# Antibody Fv design against a DUF6894 domain-containing protein

An aspartate on a loop of the target, a DUF6894 domain-containing protein from Alphaproteobacteria, sits where the heavy-chain CDRs of the starting antibody Fv meet. Nearby strands offer histidines, arginines and acidic side chains.

Target sequence: MARYYFHLHDYVDVPDPEGQDLPDLAAAIAHAVQQARGLAGELIKETGRVVLSHRIDIEDADGAVLHTLRLADALSIEQ

Starting Fv: VH: QVQLVQSGAEVKKPGASVKVSCKASGYDFTKFYTHWVRQAPGQGLEWMGYIYPKNGYTKYNEKFRGKATMTSDTSASTAYMELSSLRSDDTAVYYCARKGLEILAFEYWGQGTTVTVSS VL: DIVMTQSPSTLSASVGDRVTITCKASQDIDDDLAWYQQKPGKAPKLLISDADTLQSGVPSRFSGSGSGTEFTLTISSLQPDDFATYFCQQYFGSKRTFGQGTKLEIK

Predicted starting complex, target first:
Amino acid sequence: MARYYFHLHDYVDVPDPEGQDLPDLAAAIAHAVQQARGLAGELIKETGRVVLSHRIDIEDADGAVLHTLRLADALSIEQ
Amino acid sequence: QVQLVQSGAEVKKPGASVKVSCKASGYDFTKFYTHWVRQAPGQGLEWMGYIYPKNGYTKYNEKFRGKATMTSDTSASTAYMELSSLRSDDTAVYYCARKGLEILAFEYWGQGTTVTVSS
Amino acid sequence: DIVMTQSPSTLSASVGDRVTITCKASQDIDDDLAWYQQKPGKAPKLLISDADTLQSGVPSRFSGSGSGTEFTLTISSLQPDDFATYFCQQYFGSKRTFGQGTKLEIK
């Protein structure tokens, strides 16, 4: 168990000051993927526009970035 | 149109403090980090930290923890950075900056505030 | 901290020259890298974001390339307005860090 912080960088900045306790980094990445997909869905509904380089940074308690998840990493877009 | 307008130049003696302001316009000030960047004379750029004005959340470069204090006034759309216990090596230009809408790079910069510390 | 190392520190060139400035990261930063131009007494100006994305209003003679640990800024045909100091910046980590700068001087 460790505390992970999920800082969102889309059109605005949304810090995560509280964080969440999760078993490991793999669980934190899975959590961030679900968060990114939720965000993308809301943006599609509201504006029809998703910026694939927007991202969630997963940090530890010391502020070190453990993983950067771009919206492109959470989505599969096919023609 | 996004603008960041900083307060004017300051000349201070060692041991004093200084408070630099950065007034934002053309966007919702509460929804973006306001970053601070230092540039000593003839030197490179050095990130100092940021404030998130909506709730006052801050992150500092550890080098400036205890030296710099970042605050904001959301009603005035203004970020502040205070430097305490000034020394001659605090002489620098101090910038505020904000990311772009679709990019994390600093698209918008204040004009800079020169702080000179001399005895 | 992610250390950004620029080379060269100073570059002398003539109008019309092709110049290349290199920035190396101490770890893989994907393409989370920007290039800034700074003239004396002025704030930095963003030229390139995400290693290779040219910003609006920046002349097409500027280009960026690279990913991972090695990045370049290229000016294809140097103009008088391009004599300035150039900085790279990473934004992969929680702490943003800049290269030391490259001063581009007229020969």

Every structure and change in binding described here is computed, and none is measured. Numbering runs sequentially along each chain and follows no antibody scheme.

In the starting design, heavy K31, Y33, Y52 and K99 surround that aspartate, target D13. Heavy L104 rests on target H9 and R55, and heavy K59 pairs with target E59. Light D31 forms a salt bridge with target R70, and light D32 pairs with target R55 and R70.

## 1. Heavy L101P

Against the starting design, the heavy L101P mutant wins on predicted affinity. This CDR-H3 position keeps its backbone hydrogen bond to target H54. Next door, heavy E102 gains a backbone hydrogen bond to target S53, while heavy Y57 leaves target P15. Proline restricts the backbone and may steady the loop in this background, though the contacts do not settle the cause. The mutant becomes the running best.

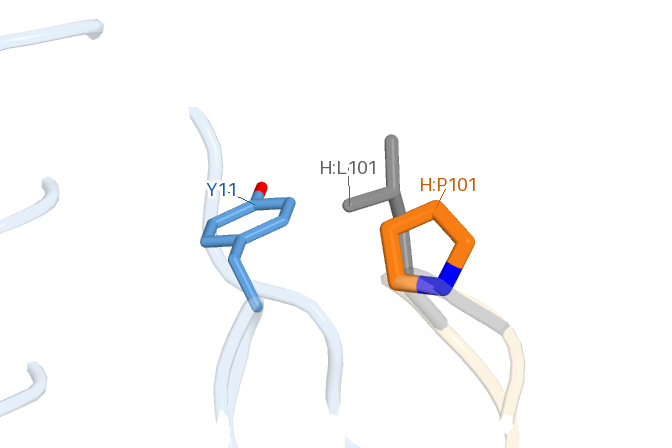
Heavy L101P beside target Y11, with the old side chain gray, the new one orange and the target residue blue. Each close-up shows one of several predicted models, with close polar atoms joined by dashes; the text follows the consensus of the predictions, so the two can differ.

## 2. Heavy Y33L

The binder is modified through heavy Y33L, and its predicted affinity holds about steady. In CDR-H1, leucine keeps the backbone hydrogen bond to target D13 and still lies against target D13 and P15, but lacks the ring's contact with target H9.

Heavy Y57 picks up target P15 and P17, and light D30 pairs with target R70. Hydrogen bonds from heavy K59 to target G63 and from heavy E102 to target S53 disappear. Gains and losses may cancel, and the running best is unchanged.

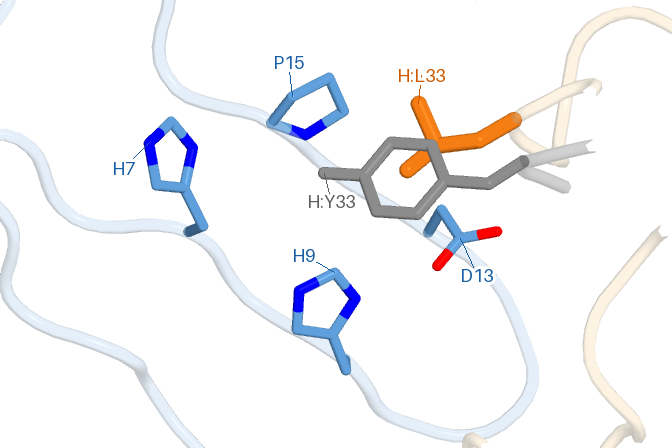
Heavy Y33L with target H7, H9, D13 and P15.

## 3. Heavy K59P + heavy L104F + light F92N

Predicted binding verdict for heavy K59P + heavy L104F + light F92N: greatly worsened. Beforehand, heavy K59 in CDR-H2 pairs with target E59 and contacts target G63, heavy L104 in CDR-H3 covers target H9 and R55, and light F92 in CDR-L3 makes a backbone hydrogen bond to target T68. The mutant cannot be placed reliably on the target. A lost charge pair or crowding by phenylalanine could contribute, but no single mutation can be blamed. None is kept.

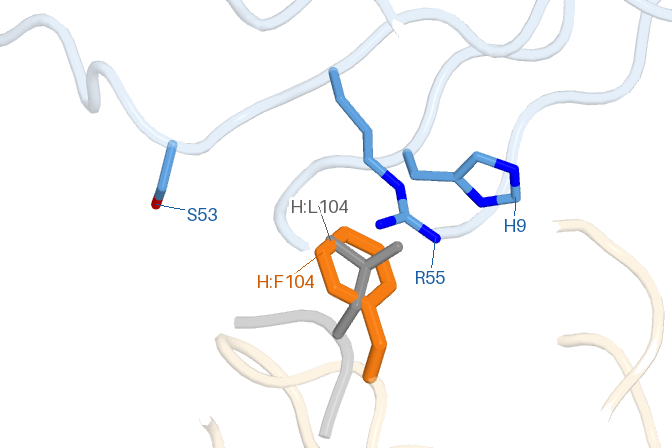
Heavy L104F with target H9, S53 and R55.

## 4. Heavy F32I + heavy Y33L + heavy K54G

Heavy F32I + heavy Y33L + heavy K54G is worth a look, because it improves modelled binding. In CDR-H1, heavy F32 lies against target Y11 and V12, whereas isoleucine only grazes that loop. Heavy L33 holds target D13 but gives up target H9 and P15. Heavy position 54 in CDR-H2 has no lasting target contact before or after.

Elsewhere, heavy Y57 regains target P15, light F92 reaches target V65, and light S94 adds a backbone hydrogen bond to target E59. Heavy K59 loses its hydrogen bond to target G63, and heavy K99 leaves target V12. The Fv may be settling differently, but the credit belongs to the set, which is carried forward whole.

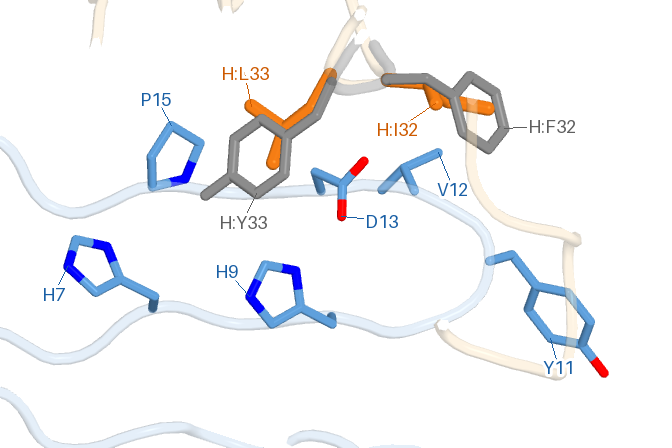
Heavy F32I + heavy Y33L with target H7, H9, Y11, V12, D13 and P15.

## 5. Heavy P101H + light D32E + light S94L

According to the prediction, heavy P101H + light D32E + light S94L makes the binder far worse at holding the target. Heavy H101 leans on target Y11, and CDR-H3 loses its backbone hydrogen bonds to target S53 and H54. Light E32 in CDR-L1 preserves the salt bridges with target R55 and R70. In CDR-L3, light L94 trades serine's hydrogen bonds to target E59 for contact with target H9. The lost polar contacts are a plausible cause, although the mutations are not separated. The set is dropped.

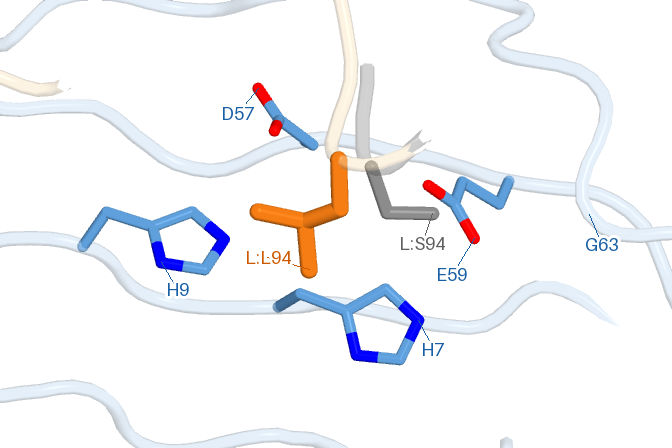
Light S94L with target H7, H9, D57, E59 and G63.

## 6. Heavy K99D

Against the running best, the heavy K99D mutant loses heavily on predicted affinity. The CDR-H3 lysine donates a hydrogen bond to the backbone of target D10 and lies against target D13. No dependable arrangement emerges for the mutant, so its contacts are unknown. A short, negative side chain is probably repelled by this acidic loop. Lysine stays.

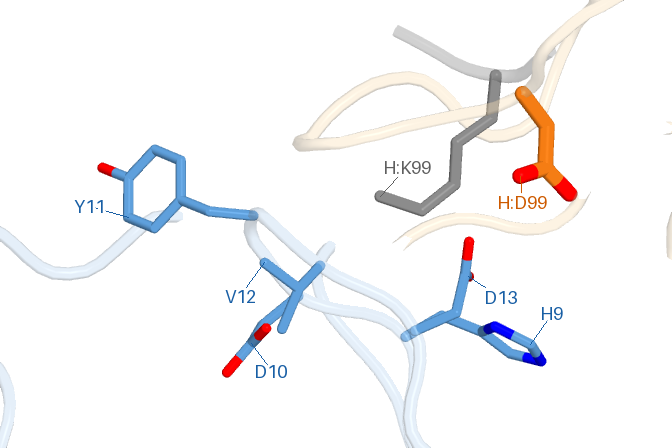
Heavy K99D laid onto the earlier design's pose, with target H9, D10, Y11, V12 and D13.

## 7. Light S94H

The binder is modified through light S94H, and its computed affinity falls. Histidine still hydrogen bonds to target E59 and also presses against it, but serine's backbone hydrogen bond to that residue is gone. Light F92 also loses target V65. The larger side chain may keep CDR-L3 from approaching closely, and serine is retained.

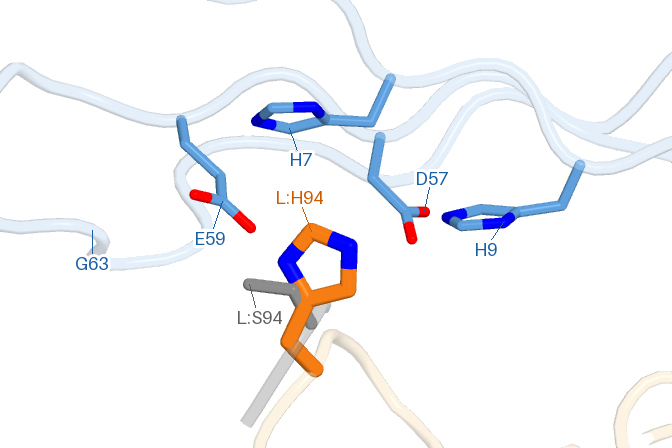
Light S94H with target H7, H9, D57, E59 and G63.

## 8. Heavy Y52N

Predicted binding verdict for heavy Y52N: greatly worsened. The CDR-H2 tyrosine hydrogen bonds to the backbone of target D13 and lies across target D13 and P15. Asparagine keeps only the proline contact, probably because it lacks the reach. Heavy L33 gains target P15 and heavy K99 gains target V12, but CDR-H3 loses its hydrogen bonds to target S53 and H54, and light F92 leaves target T68. Tyrosine stays.

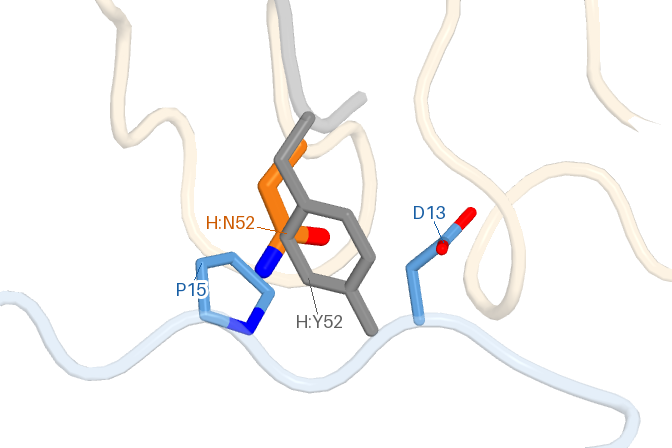
Heavy Y52N with target D13 and P15.

## 9. Heavy P101L

Heavy P101L is worth a look, because it hardly moves predicted binding. The restored leucine only brushes target Y11, and the CDR-H3 backbone hydrogen bonds to target S53 and H54 vanish. Those bonds seem dispensable here, which suggests that proline's earlier advantage depends on the surrounding sequence. The running best keeps proline.

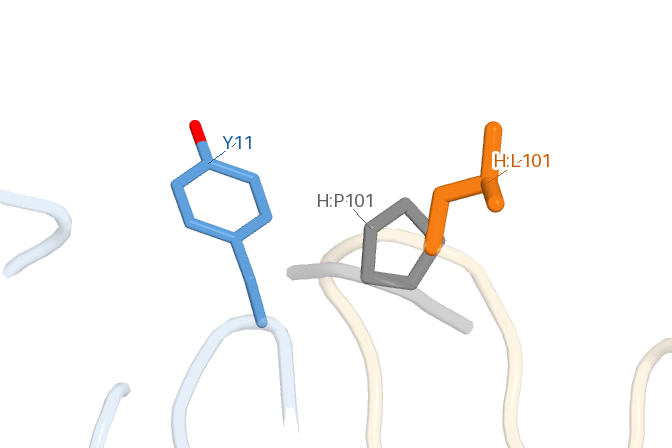
Heavy P101L beside target Y11.

## 10. Heavy L104D

According to the prediction, heavy L104D makes the binder far worse at holding the target. Aspartate stays against target R55 and forms a salt bridge with it, but loses target H9 and brings negative charge close to target D13. Light R96 ends up near the similarly charged target R55, and heavy E102 loses its bond to target S53. Repulsion and the cost of burying a charge probably outweigh the new pairing. Leucine stays.

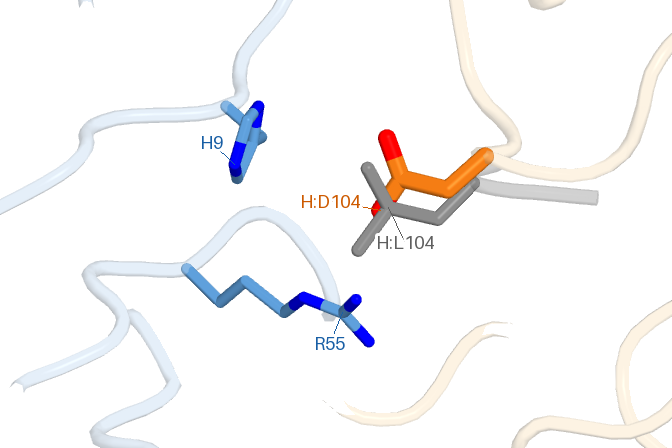
Heavy L104D with target H9 and R55.

## 11. Heavy Y52A

Against the running best, the heavy Y52A mutant loses on predicted affinity. Like asparagine, alanine touches target P15 but gives up both the hydrogen bond and the packing at target D13. Heavy L33 gains target P15 and heavy Y57 gains target H7, while heavy E102 loses its bond to target S53. Both replacements point to the value of tyrosine's reach, though the contacts do not clearly explain why alanine costs less. The mutation is dropped.

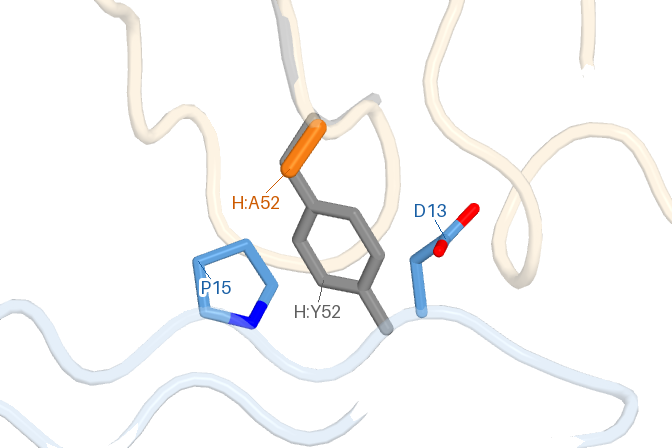
Heavy Y52A with target D13 and P15.

## 12. Light F92Q

The binder is modified through light F92Q, and its modelled affinity stays about level. Phenylalanine rests on target V65 and T68, and glutamine keeps only the valine. The bond from heavy E102 to target S53 also goes. An aromatic ring appears unnecessary at this CDR-L3 position, but the running best is unchanged.

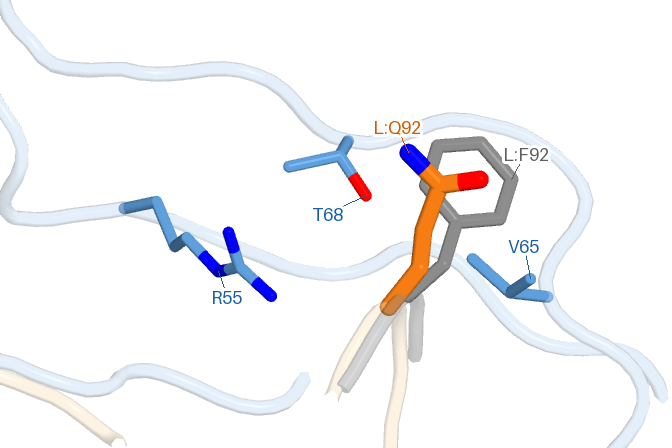
Light F92Q with target R55, V65 and T68.

## 13. Heavy L33F + heavy Y52F + heavy E102L

Predicted binding verdict for heavy L33F + heavy Y52F + heavy E102L: greatly worsened. In the running best, heavy L33 and Y52 hold target D13, while heavy E102 pairs with target R49 and contacts target V51 and S53. The mutant's placement is too uncertain to assign contacts. Removing the tyrosine hydroxyl and the glutamate charge may both matter, but their effects cannot be separated from the added bulk at heavy position 33. None is kept.

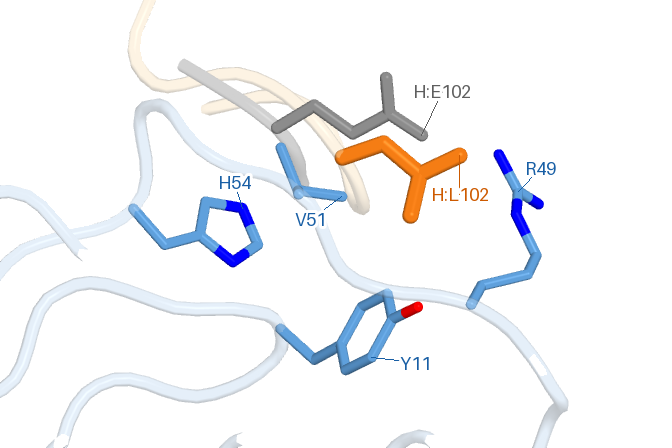
Heavy E102L with target Y11, R49, V51 and H54.

## 14. Heavy I32Y + heavy P101L + light T53S

Heavy I32Y + heavy P101L + light T53S is worth a look, because it severely impairs predicted binding. Where isoleucine only grazes the loop, heavy Y32 lies against target Y11 and V12 and hydrogen bonds to the backbone of target Y11. Heavy L101 also meets target Y11, without proline's bond to target H54. Light position 53 in CDR-L2 has no persistent contact either way.

Heavy E102 loses target V51 and S53, and light F92 loses target T68. Since heavy P101L alone ties, crowding around target Y11 is one possible explanation, though no mutant isolates it. The set is dropped.

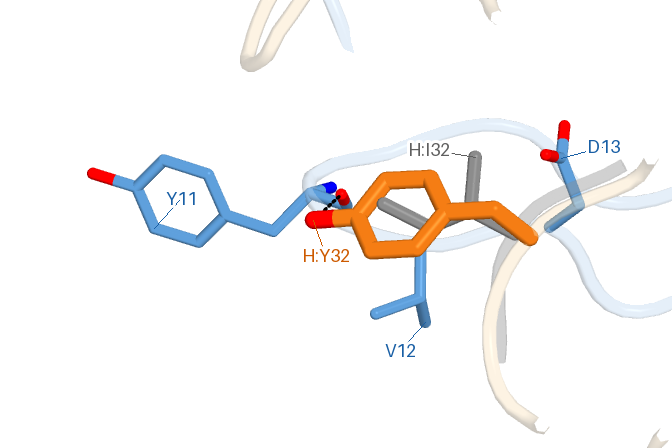
Heavy I32Y with target Y11, V12 and D13.

## 15. Heavy K99R

According to the prediction, heavy K99R makes the binder better at holding the target. Arginine keeps the hydrogen bond to the backbone of target D10 and turns lysine's simple contact with target D13 into a salt bridge. Its broad, positive guanidinium group probably serves both partners at once, which fits the steep predicted loss with aspartate here. The gain comes despite CDR-H3 losing contacts with target V51, S53 and H54. The mutation is kept.

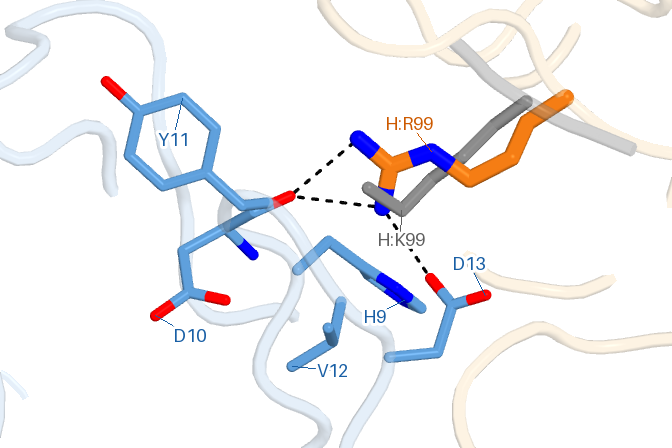
Heavy K99R with target H9, D10, Y11, V12 and D13.

## The best design and what the target favors

The overall best carries heavy F32I + Y33L + K54G + K99R + L101P, with the light chain unchanged. It is predicted to bind far better than the start, and confidence in its modelled interface is moderate.

Final Fv: VH: QVQLVQSGAEVKKPGASVKVSCKASGYDFTKILTHWVRQAPGQGLEWMGYIYPGNGYTKYNEKFRGKATMTSDTSASTAYMELSSLRSDDTAVYYCARRGPEILAFEYWGQGTTVTVSS VL: DIVMTQSPSTLSASVGDRVTITCKASQDIDDDLAWYQQKPGKAPKLLISDADTLQSGVPSRFSGSGSGTEFTLTISSLQPDDFATYFCQQYFGSKRTFGQGTKLEIK

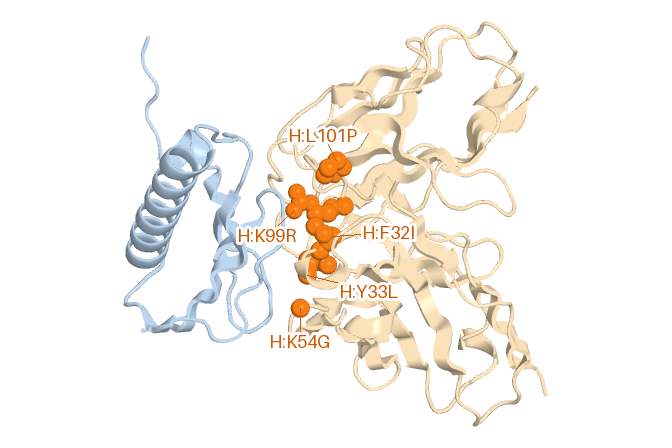
The whole final complex, with the target pale blue, the binder pale orange and the side chains that differ from the start as orange spheres.

The predictions favor a close hold on the acidic loop around target D13. That means a positive side chain at heavy 99, with arginine the best of those tried, and a tyrosine at heavy 52 that reaches the target backbone while covering target P15. Heavy 33 bonds through its backbone and accepts leucine or tyrosine.

Along the strands, they favor nonpolar leucine at heavy 104 against target H9 and R55, and a small, polar serine at light 94 beside target E59. Light D30, D31 and D32 meet the target's arginines and heavy K59 pairs with target E59, although none of these is tested alone. Light 92 tolerates glutamine, and heavy 101 tolerates leucine in a later background.

The changes to avoid, by these predictions, are negative charge at heavy 99 or 104, a short side chain at heavy 52, and bulk at light 94.